# Nanobody variants against Gilliamella sulfur carrier protein TusA

Target, TusA: MKADKELNTTGLRCPEPIMMVRKTMRELAVGQVLLVIADDLATTRDIPSFCRHMDHELLSSQIECPPFYYWIKKMH

Starting nanobody (both chains are numbered sequentially): QVQLQESGGGLVQPGGSLRLSCAASGSVSSIDLYGWYRQPPGKQREWVATILDYGSTIYADSVKGRFAISRDNAKNTVYLQMNDLKPEDTAVYYCNARMFLSSSWGQGTQVTVSS

Computed backbone of the complex, before any changes:
Amino acid sequence: MKADKELNTTGLRCPEPIMMVRKTMRELAVGQVLLVIADDLATTRDIPSFCRHMDHELLSSQIECPPFYYWIKKMH
Amino acid sequence: QVQLQESGGGLVQPGGSLRLSCAASGSVSSIDLYGWYRQPPGKQREWVATILDYGSTIYADSVKGRFAISRDNAKNTVYLQMNDLKPEDTAVYYCNARMFLSSSWGQGTQVTVSS
Repeated sequence: MKADKELNTTGLRCPEPIMMVRKTMRELAVGQVLLVIADDLATTRDIPSFCRHMDHELLSSQIECPPFYYWIKKMH
Repeated sequence: QVQLQESGGGLVQPGGSLRLSCAASGSVSSIDLYGWYRQPPGKQREWVATILDYGSTIYADSVKGRFAISRDNAKNTVYLQMNDLKPEDTAVYYCNARMFLSSSWGQGTQVTVSS
């Protein structure tokens, strides 16, 4: 799956990864996909929660082992 | 399904180089990214490098500048060029392919860095 933008947050810890995700999502056009790469376990809760709260679509995630990968579609 | 076969491991002296290969077969067009991981003796498996299907690469800090991940799409093969090897690079190296809803792992290849 191809992303329109990549955001590498490896090495960062809560709250920095989710803050960067929010900032980066504001830069996208509706319909674009952000790939987030993270190694903070908190992102396994924070990113799905962010997507639900902000009404963005979490298309897929790969969280079996670090790094974690999240594909987020901008919906509005 | 995707099957992965690693090769290229071996014994090398500190400061030396090796190139690992990972040949992919099966549903290779569905692969979103490849990764290299390693498991040092007595430790948990750790991430080394990632290459995305459009060519972007990402490295763990411990290998940045010494290792290079690359791929040959015509051969469905991913490489890990390892330079300036150190004893702490000793590990079983695993190739991983991640698809939209699943992933596949290779069997691993042993790299030993010792004088």

All structures and binding outcomes here are computed, not measured.

## Tyr54Asn, Ser56Asn, Ile58Met

How do three CDR2 replacements compare with the parent, the best design so far?

Result: Predicted affinity is about the same, so the parent stays. Asn54 keeps the hydrogen bond to target Glu6 but loses tyrosine's packing. Met58 packs against target Asn8 and Ile37, which isoleucine only grazes, perhaps compensating. Position 56 still has no lasting contact.

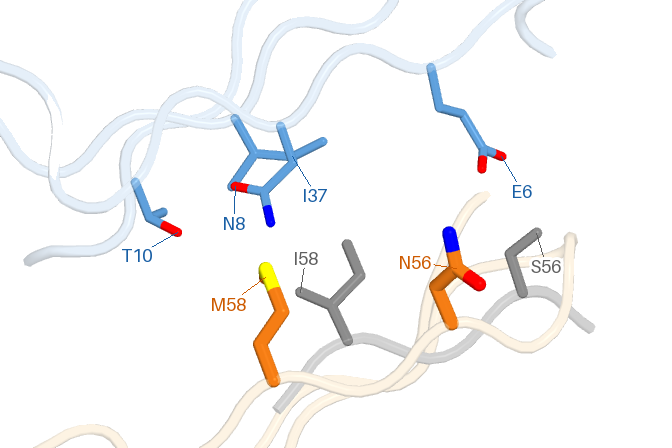
Ile58Met and Ser56Asn with target Glu6, Asn8 and Ile37, showing old side chains gray, new ones orange and target residues blue. Throughout, dashed lines are the polar contacts of just the one model drawn; only those that persist from model to model count as bonds in the text.

## Tyr54Trp, Arg98Tyr, Ser102Gly

What happens with tryptophan in CDR2 and two replacements in CDR3?

Result: Predicted affinity is far lower, and the parent stays. The variant cannot be placed reliably. Tyr54's contacts with target Glu6 and Arg98's with target Gln62 and Tyr69 are both at stake, so the cause is unclear.

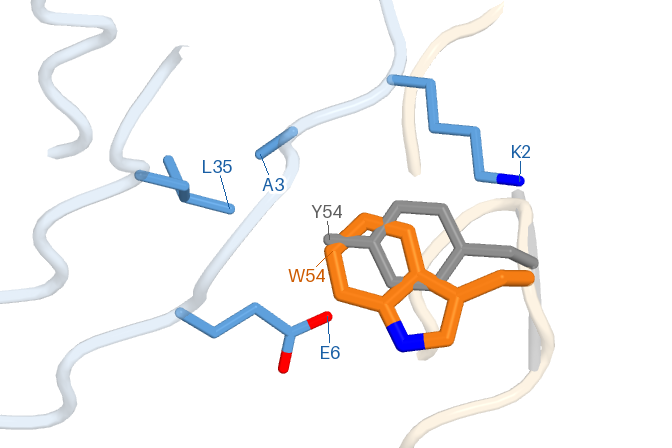
Tyr54Trp overlaid on the parent's pose, with target Glu6 and Leu35.

## Tyr54Trp

How does the CDR2 tryptophan fare alone?

Result: It comes out far behind in the prediction and is dropped. Again no dependable pose emerges, so this replacement could account for the previous loss. The larger double ring may not fit where tyrosine meets target Glu6.

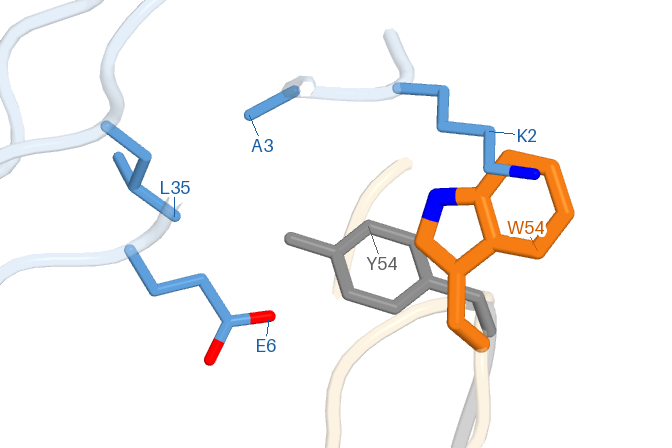
Tyr54Trp on the parent's pose, beside target Ala3 and Glu6.

## Arg98Lys, Leu101Tyr, Ser102Thr

What do three CDR3 replacements do?

Result: Predicted affinity holds steady, leaving the parent in place. Lys98, long and positive like arginine, keeps the packing on target Gln62 and Tyr69 and adds a hydrogen bond to Gln62. Positions 101 and 102 still only brush the target.

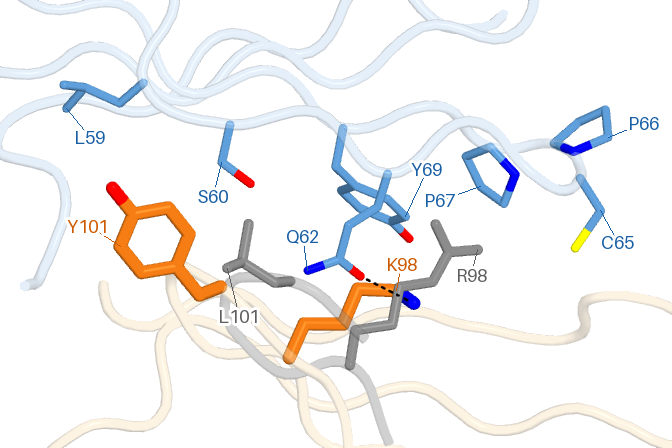
Arg98Lys and Leu101Tyr with target Ser60, Gln62 and Tyr69.

## Leu33Tyr, Asp53Tyr, Tyr54Phe

What follows from aromatic replacements across CDR1 and CDR2?

Result: The variant is predicted to bind worse and is discarded. Its pose is uncertain. Phe54 lacks tyrosine's hydrogen-bonding hydroxyl, and Tyr33 adds bulk where leucine meets target Tyr69. Either could matter, as could Tyr53.

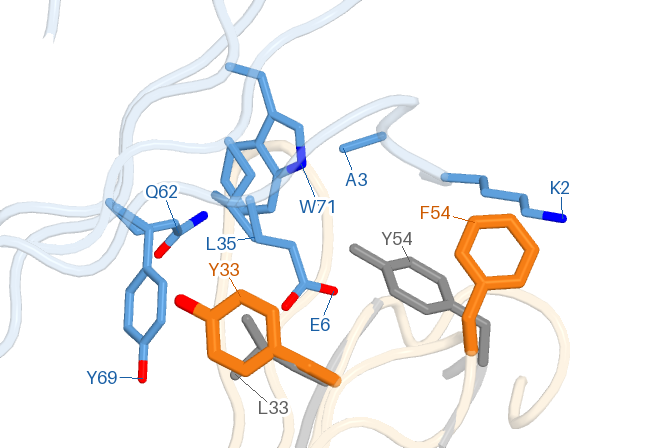
Tyr54Phe and Leu33Tyr on the parent's pose, with target Glu6 and Tyr69.

## Arg98Phe

How does an uncharged ring fare at this CDR3 position?

Result: The prediction is about level, and the parent remains. Phe98 packs on target Gln62 and Tyr69 and also reaches Trp71, so positive charge appears unnecessary. Binder Tyr54 gains contacts, while binder Met99 loses its backbone hydrogen bond to target Gln62.

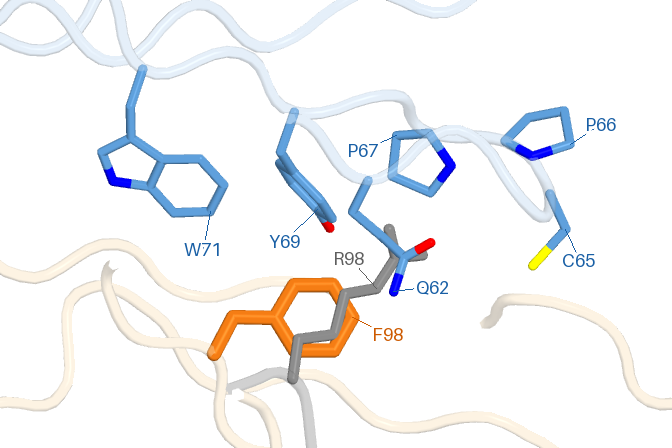
Arg98Phe with target Gln62, Tyr69 and Trp71.

## Arg98Pro, Ser102Ala

What do proline and alanine do in CDR3?

Result: Predicted affinity barely moves, so neither is kept. Pro98 touches target Gln62 but no longer Tyr69, Ala102 has no lasting contact, and Met99's backbone bond disappears. The contacts do not explain why these losses cost so little.

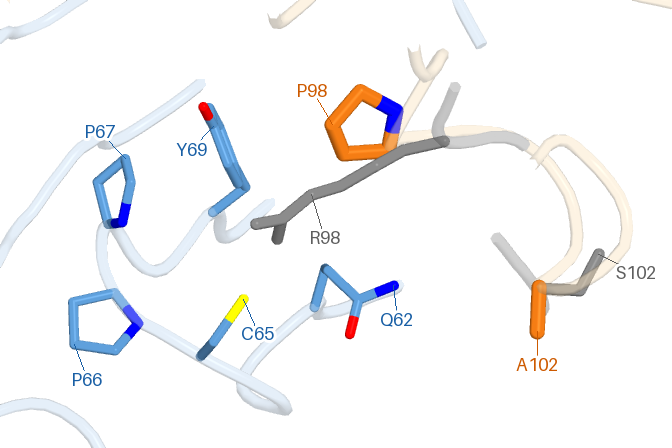
Arg98Pro and Ser102Ala with target Gln62 and Tyr69.

## Thr50Ser, Tyr54Val, Ser56Leu

How does CDR2 respond to this trio?

Result: Predicted affinity falls, and the parent stays. No reliable pose is found. Ser50 trims a residue that hydrogen-bonds to target Tyr69, and short, nonpolar Val54 may poorly replace tyrosine against target Glu6. No replacement is isolated.

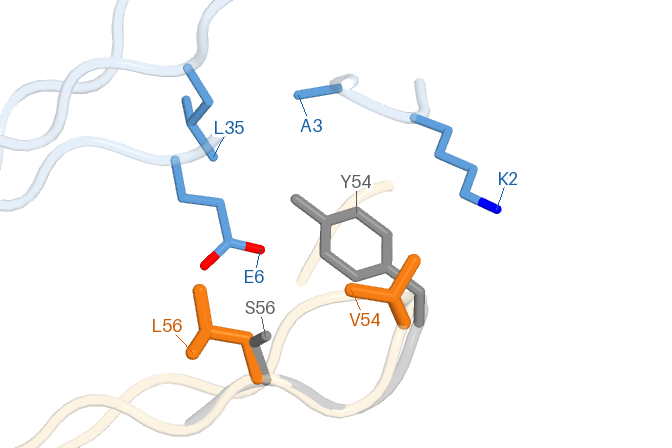
Tyr54Val and Ser56Leu on the parent's pose, with target Glu6 and Leu35.

## Leu33Met, Ser56Leu, Met99Ala

What comes of one replacement in each CDR?

Result: The variant is predicted to bind far worse and is dropped. Its placement is uncertain. Met33 may disturb leucine's packing on target Tyr69, while Ala99 could in principle keep the backbone bond to target Gln62. The cause remains unresolved.

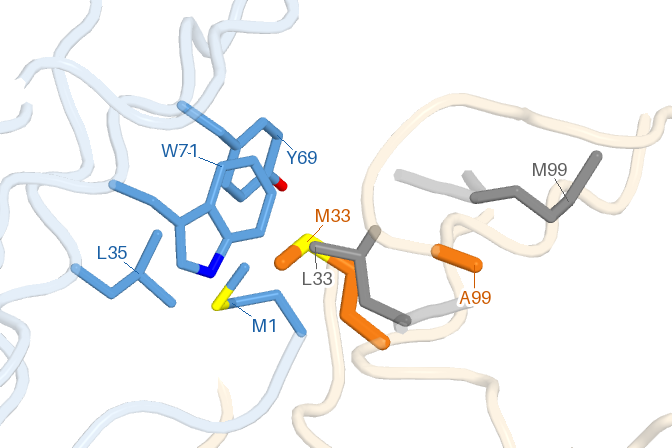
Leu33Met and Met99Ala with target Tyr69 and Trp71.

## Thr50Trp, Ser56Tyr

How do two large rings fare in CDR2?

Result: Predicted affinity is lower, so the parent stands. There is no trustworthy pose. Trp50 removes the hydroxyl that bonds to target Tyr69 and may crowd that spot, though Tyr56 could also contribute.

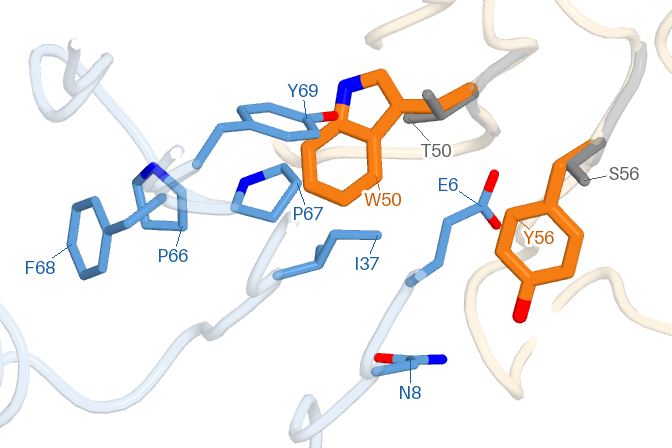
Ser56Tyr and Thr50Trp on the parent's pose, with target Glu6, Ile37 and Tyr69.

## Arg98Ser, Met99Leu

What happens when these CDR3 neighbors change together?

Result: The variant roughly ties in the prediction and is not kept. Ser98 trades packing for a hydrogen bond to target Gln62, while Leu99 loses its backbone bond there. New bonds from binder Ser29 and Tyr54 to target Lys2, Ala3 and Glu6 may compensate.

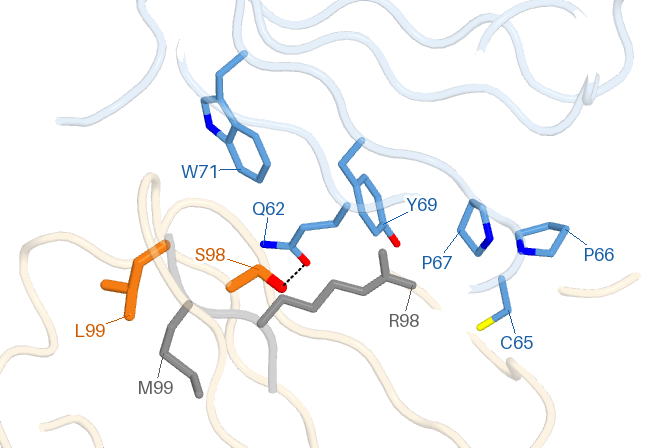
Arg98Ser and Met99Leu with target Gln62, Tyr69 and Trp71.

## Asp32His, Leu33Val, Arg98His

What do two CDR1 replacements and a CDR3 histidine do?

Result: Predicted affinity is essentially unchanged, as is the parent. His32 packs on target Met1 and bonds to its backbone, Val33 touches target Trp71 as well as Tyr69, and His98 keeps arginine's partners. Added contacts need not raise predicted affinity.

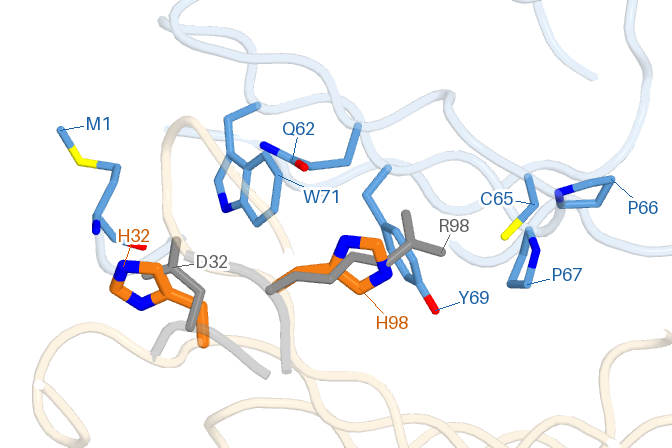
Arg98His and Asp32His with target Met1, Gln62 and Tyr69.

## Asp32Tyr, Arg98Ala

How does tyrosine in CDR1 combine with alanine in CDR3?

Result: The pair comes out behind in the prediction and is discarded. The pose is unreliable. Position 98 has tolerated small residues, so suspicion leans toward bulky Tyr32 near target Met1 and Trp71, but neither replacement is tested alone.

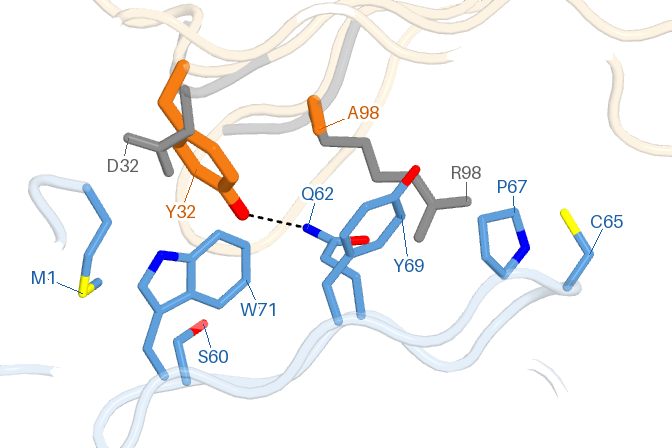
Asp32Tyr and Arg98Ala with target Met1, Gln62 and Trp71.

## Arg98Met, Phe100Leu

What is the effect of two aliphatic side chains in CDR3?

Result: Predicted affinity is similar, and the parent stays. Met98 preserves arginine's packing. Leu100 keeps the backbone bond to target Ser60 but packs on target Trp71 instead of Met1, Leu59 and Ser60, suggesting a ring is optional. Met99's backbone bond is lost.

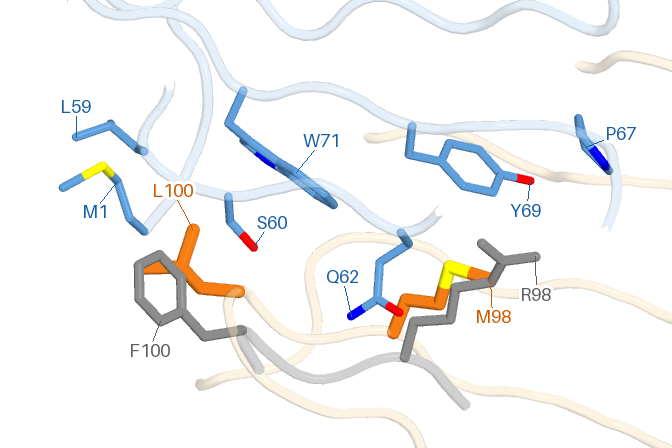
Phe100Leu and Arg98Met with target Ser60, Gln62 and Trp71.

## Met99Ser

How does a small polar residue fare at this CDR3 position?

Result: Predicted affinity rises sharply, and this variant becomes the parent. Ser99 keeps the backbone bond to target Gln62, while binder Tyr54 gains backbone-mediated bonds with target Asp4 and Glu6. The nanobody may settle differently, but unchanged contacts at position 99 leave the large gain unexplained.

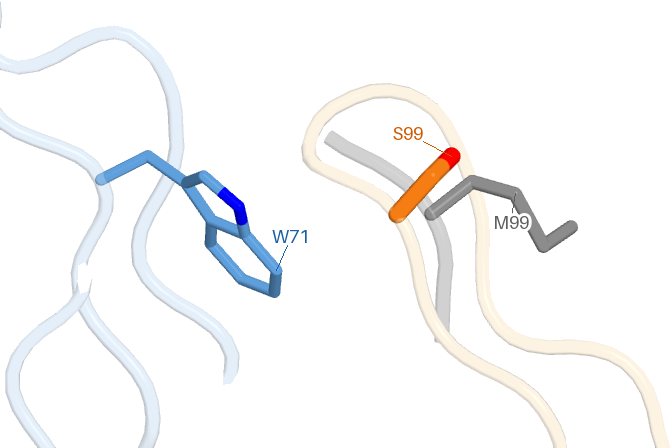
Met99Ser near target Trp71, with the earlier binder overlaid on the variant's pose.

## Tyr54Leu, Ser56Thr, Thr57Ile

What do these CDR2 replacements do alongside Ser99?

Result: The variant is predicted to bind better and becomes the parent. Leu54 loses the bond to target Asp4 but packs along Asp4, Lys5 and Glu6, keeping its backbone bond to Glu6. Thr56 adds backbone and side-chain bonds to Glu6, whose carboxylate suits a hydroxyl donor. Ile57 makes no lasting contact. Binder Ser29 and Ile31 gain backbone bonds to target Lys2. No single replacement can be credited.

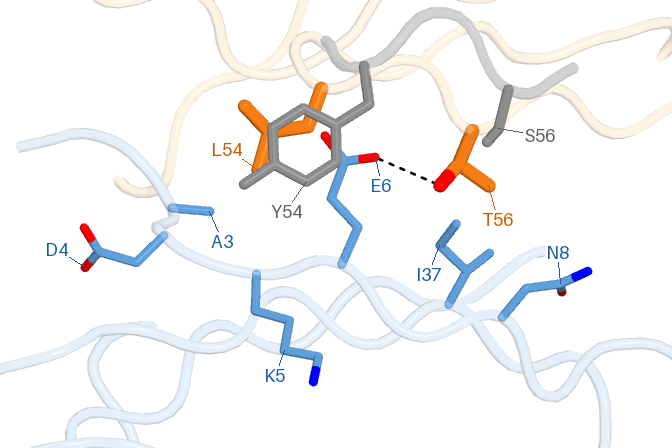
Tyr54Leu and Ser56Thr with target Asp4, Lys5 and Glu6.

## Ile58Thr, Phe100Val

What happens with threonine in CDR2 and valine in CDR3?

Result: Predicted affinity is higher, and both replacements enter the parent. Thr58 gives up target Ile37 but still packs on Asn8 and hydrogen-bonds to Thr10, suiting this polar patch. Val100 swaps target Met1 for Leu59, retaining Trp71 packing and the Ser60 backbone bond. Binder Asp32 loses contact with target Lys2 and Ala3. Either replacement could drive the gain.

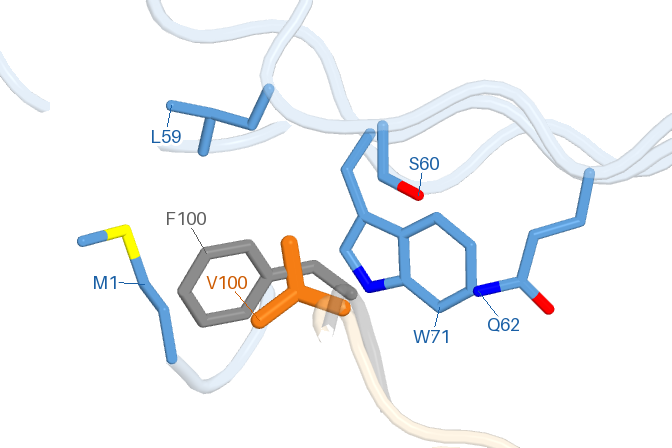
Phe100Val with target Leu59, Ser60 and Trp71.

## Leu52Asn

How does an amide compare with leucine in CDR2?

Result: Predicted affinity falls steeply, so Leu52 stays. The variant has no dependable pose. Leucine packs against target Glu6 and Leu35, and similarly sized but polar asparagine probably cannot supply that hydrophobic contact.

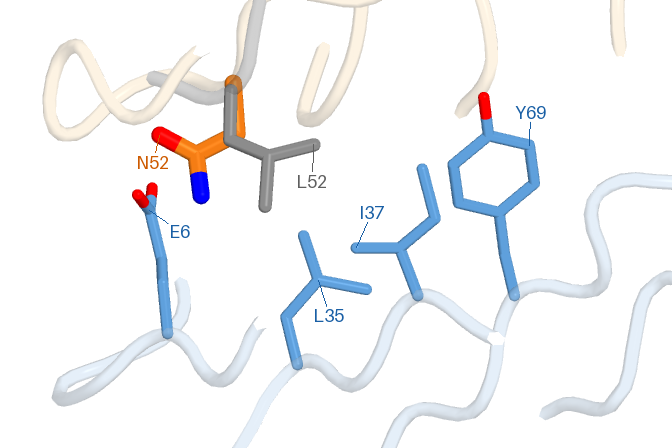
Leu52Asn on the parent's pose, with target Glu6 and Leu35.

## Ser29Thr, Ile57Val, Ser99Lys

What follows from these replacements across all three CDRs?

Result: The prediction is about even, and the parent is retained. Thr29 loses the backbone bond to target Lys2, and Val57, like isoleucine, only grazes target Asn8. Lys99 keeps the backbone bond to target Gln62, and binder Val100 adds another while leaving target Leu59. Small size at position 99 therefore seems inessential.

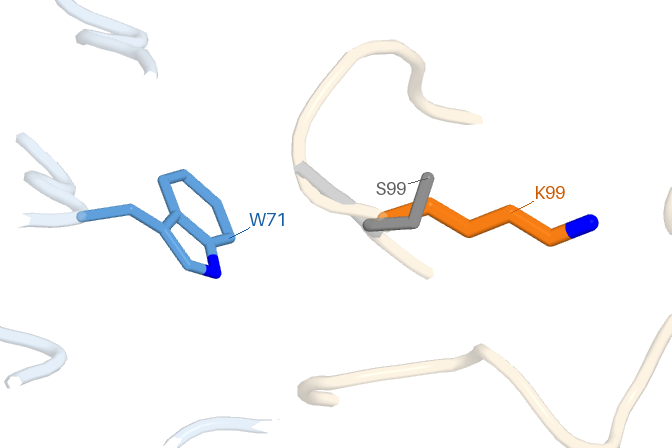
Ser99Lys with target Trp71.

## The final design

The best design carries Tyr54Leu, Ser56Thr, Thr57Ile, Ile58Thr, Met99Ser and Phe100Val. It has a confidently modelled interface and is predicted to bind far better than the start.

Final sequence: QVQLQESGGGLVQPGGSLRLSCAASGSVSSIDLYGWYRQPPGKQREWVATILDLGTITYADSVKGRFAISRDNAKNTVYLQMNDLKPEDTAVYYCNARSVLSSSWGQGTQVTVSS

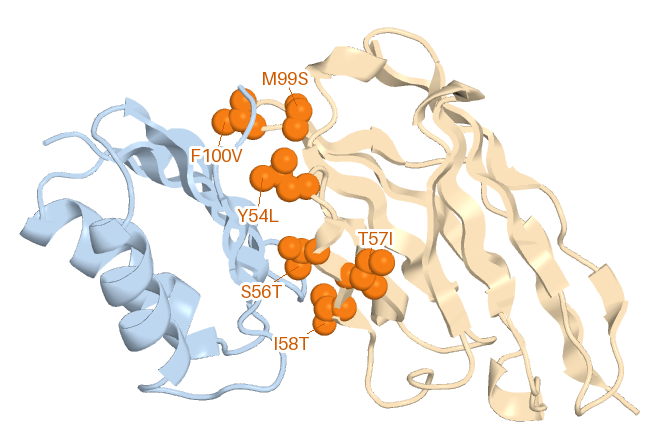
The final complex, with the target pale blue, the binder pale orange and replaced side chains as orange spheres.

## What the target wants from a binder

The predictions favor a CDR2 that lies along target Lys5 to Thr10, with hydrophobic Leu52 against target Leu35 and backbone bonds to target Glu6. Binder Leu54 supplies packing, while Thr56 and Thr58 offer hydroxyls to target Glu6 and Thr10, although these three are supported only in combinations. Binder Thr50 and Leu33 hold target Tyr69, framework Trp47 rests on target Pro67, and the CDR1 backbone bonds to target Lys2.

In CDR3, the predictions favor backbone bonds to target Ser60 and Gln62, serine over methionine at position 99 (lysine is also tolerated), and a nonpolar residue at 100 against target Leu59 and Trp71. Position 98 accepts varied chemistry with little predicted change.

The clearest things to avoid are tryptophan at binder position 54 and asparagine at 52. Large rings at 32, 33 and 50 are also suspect, but appear only alongside other replacements.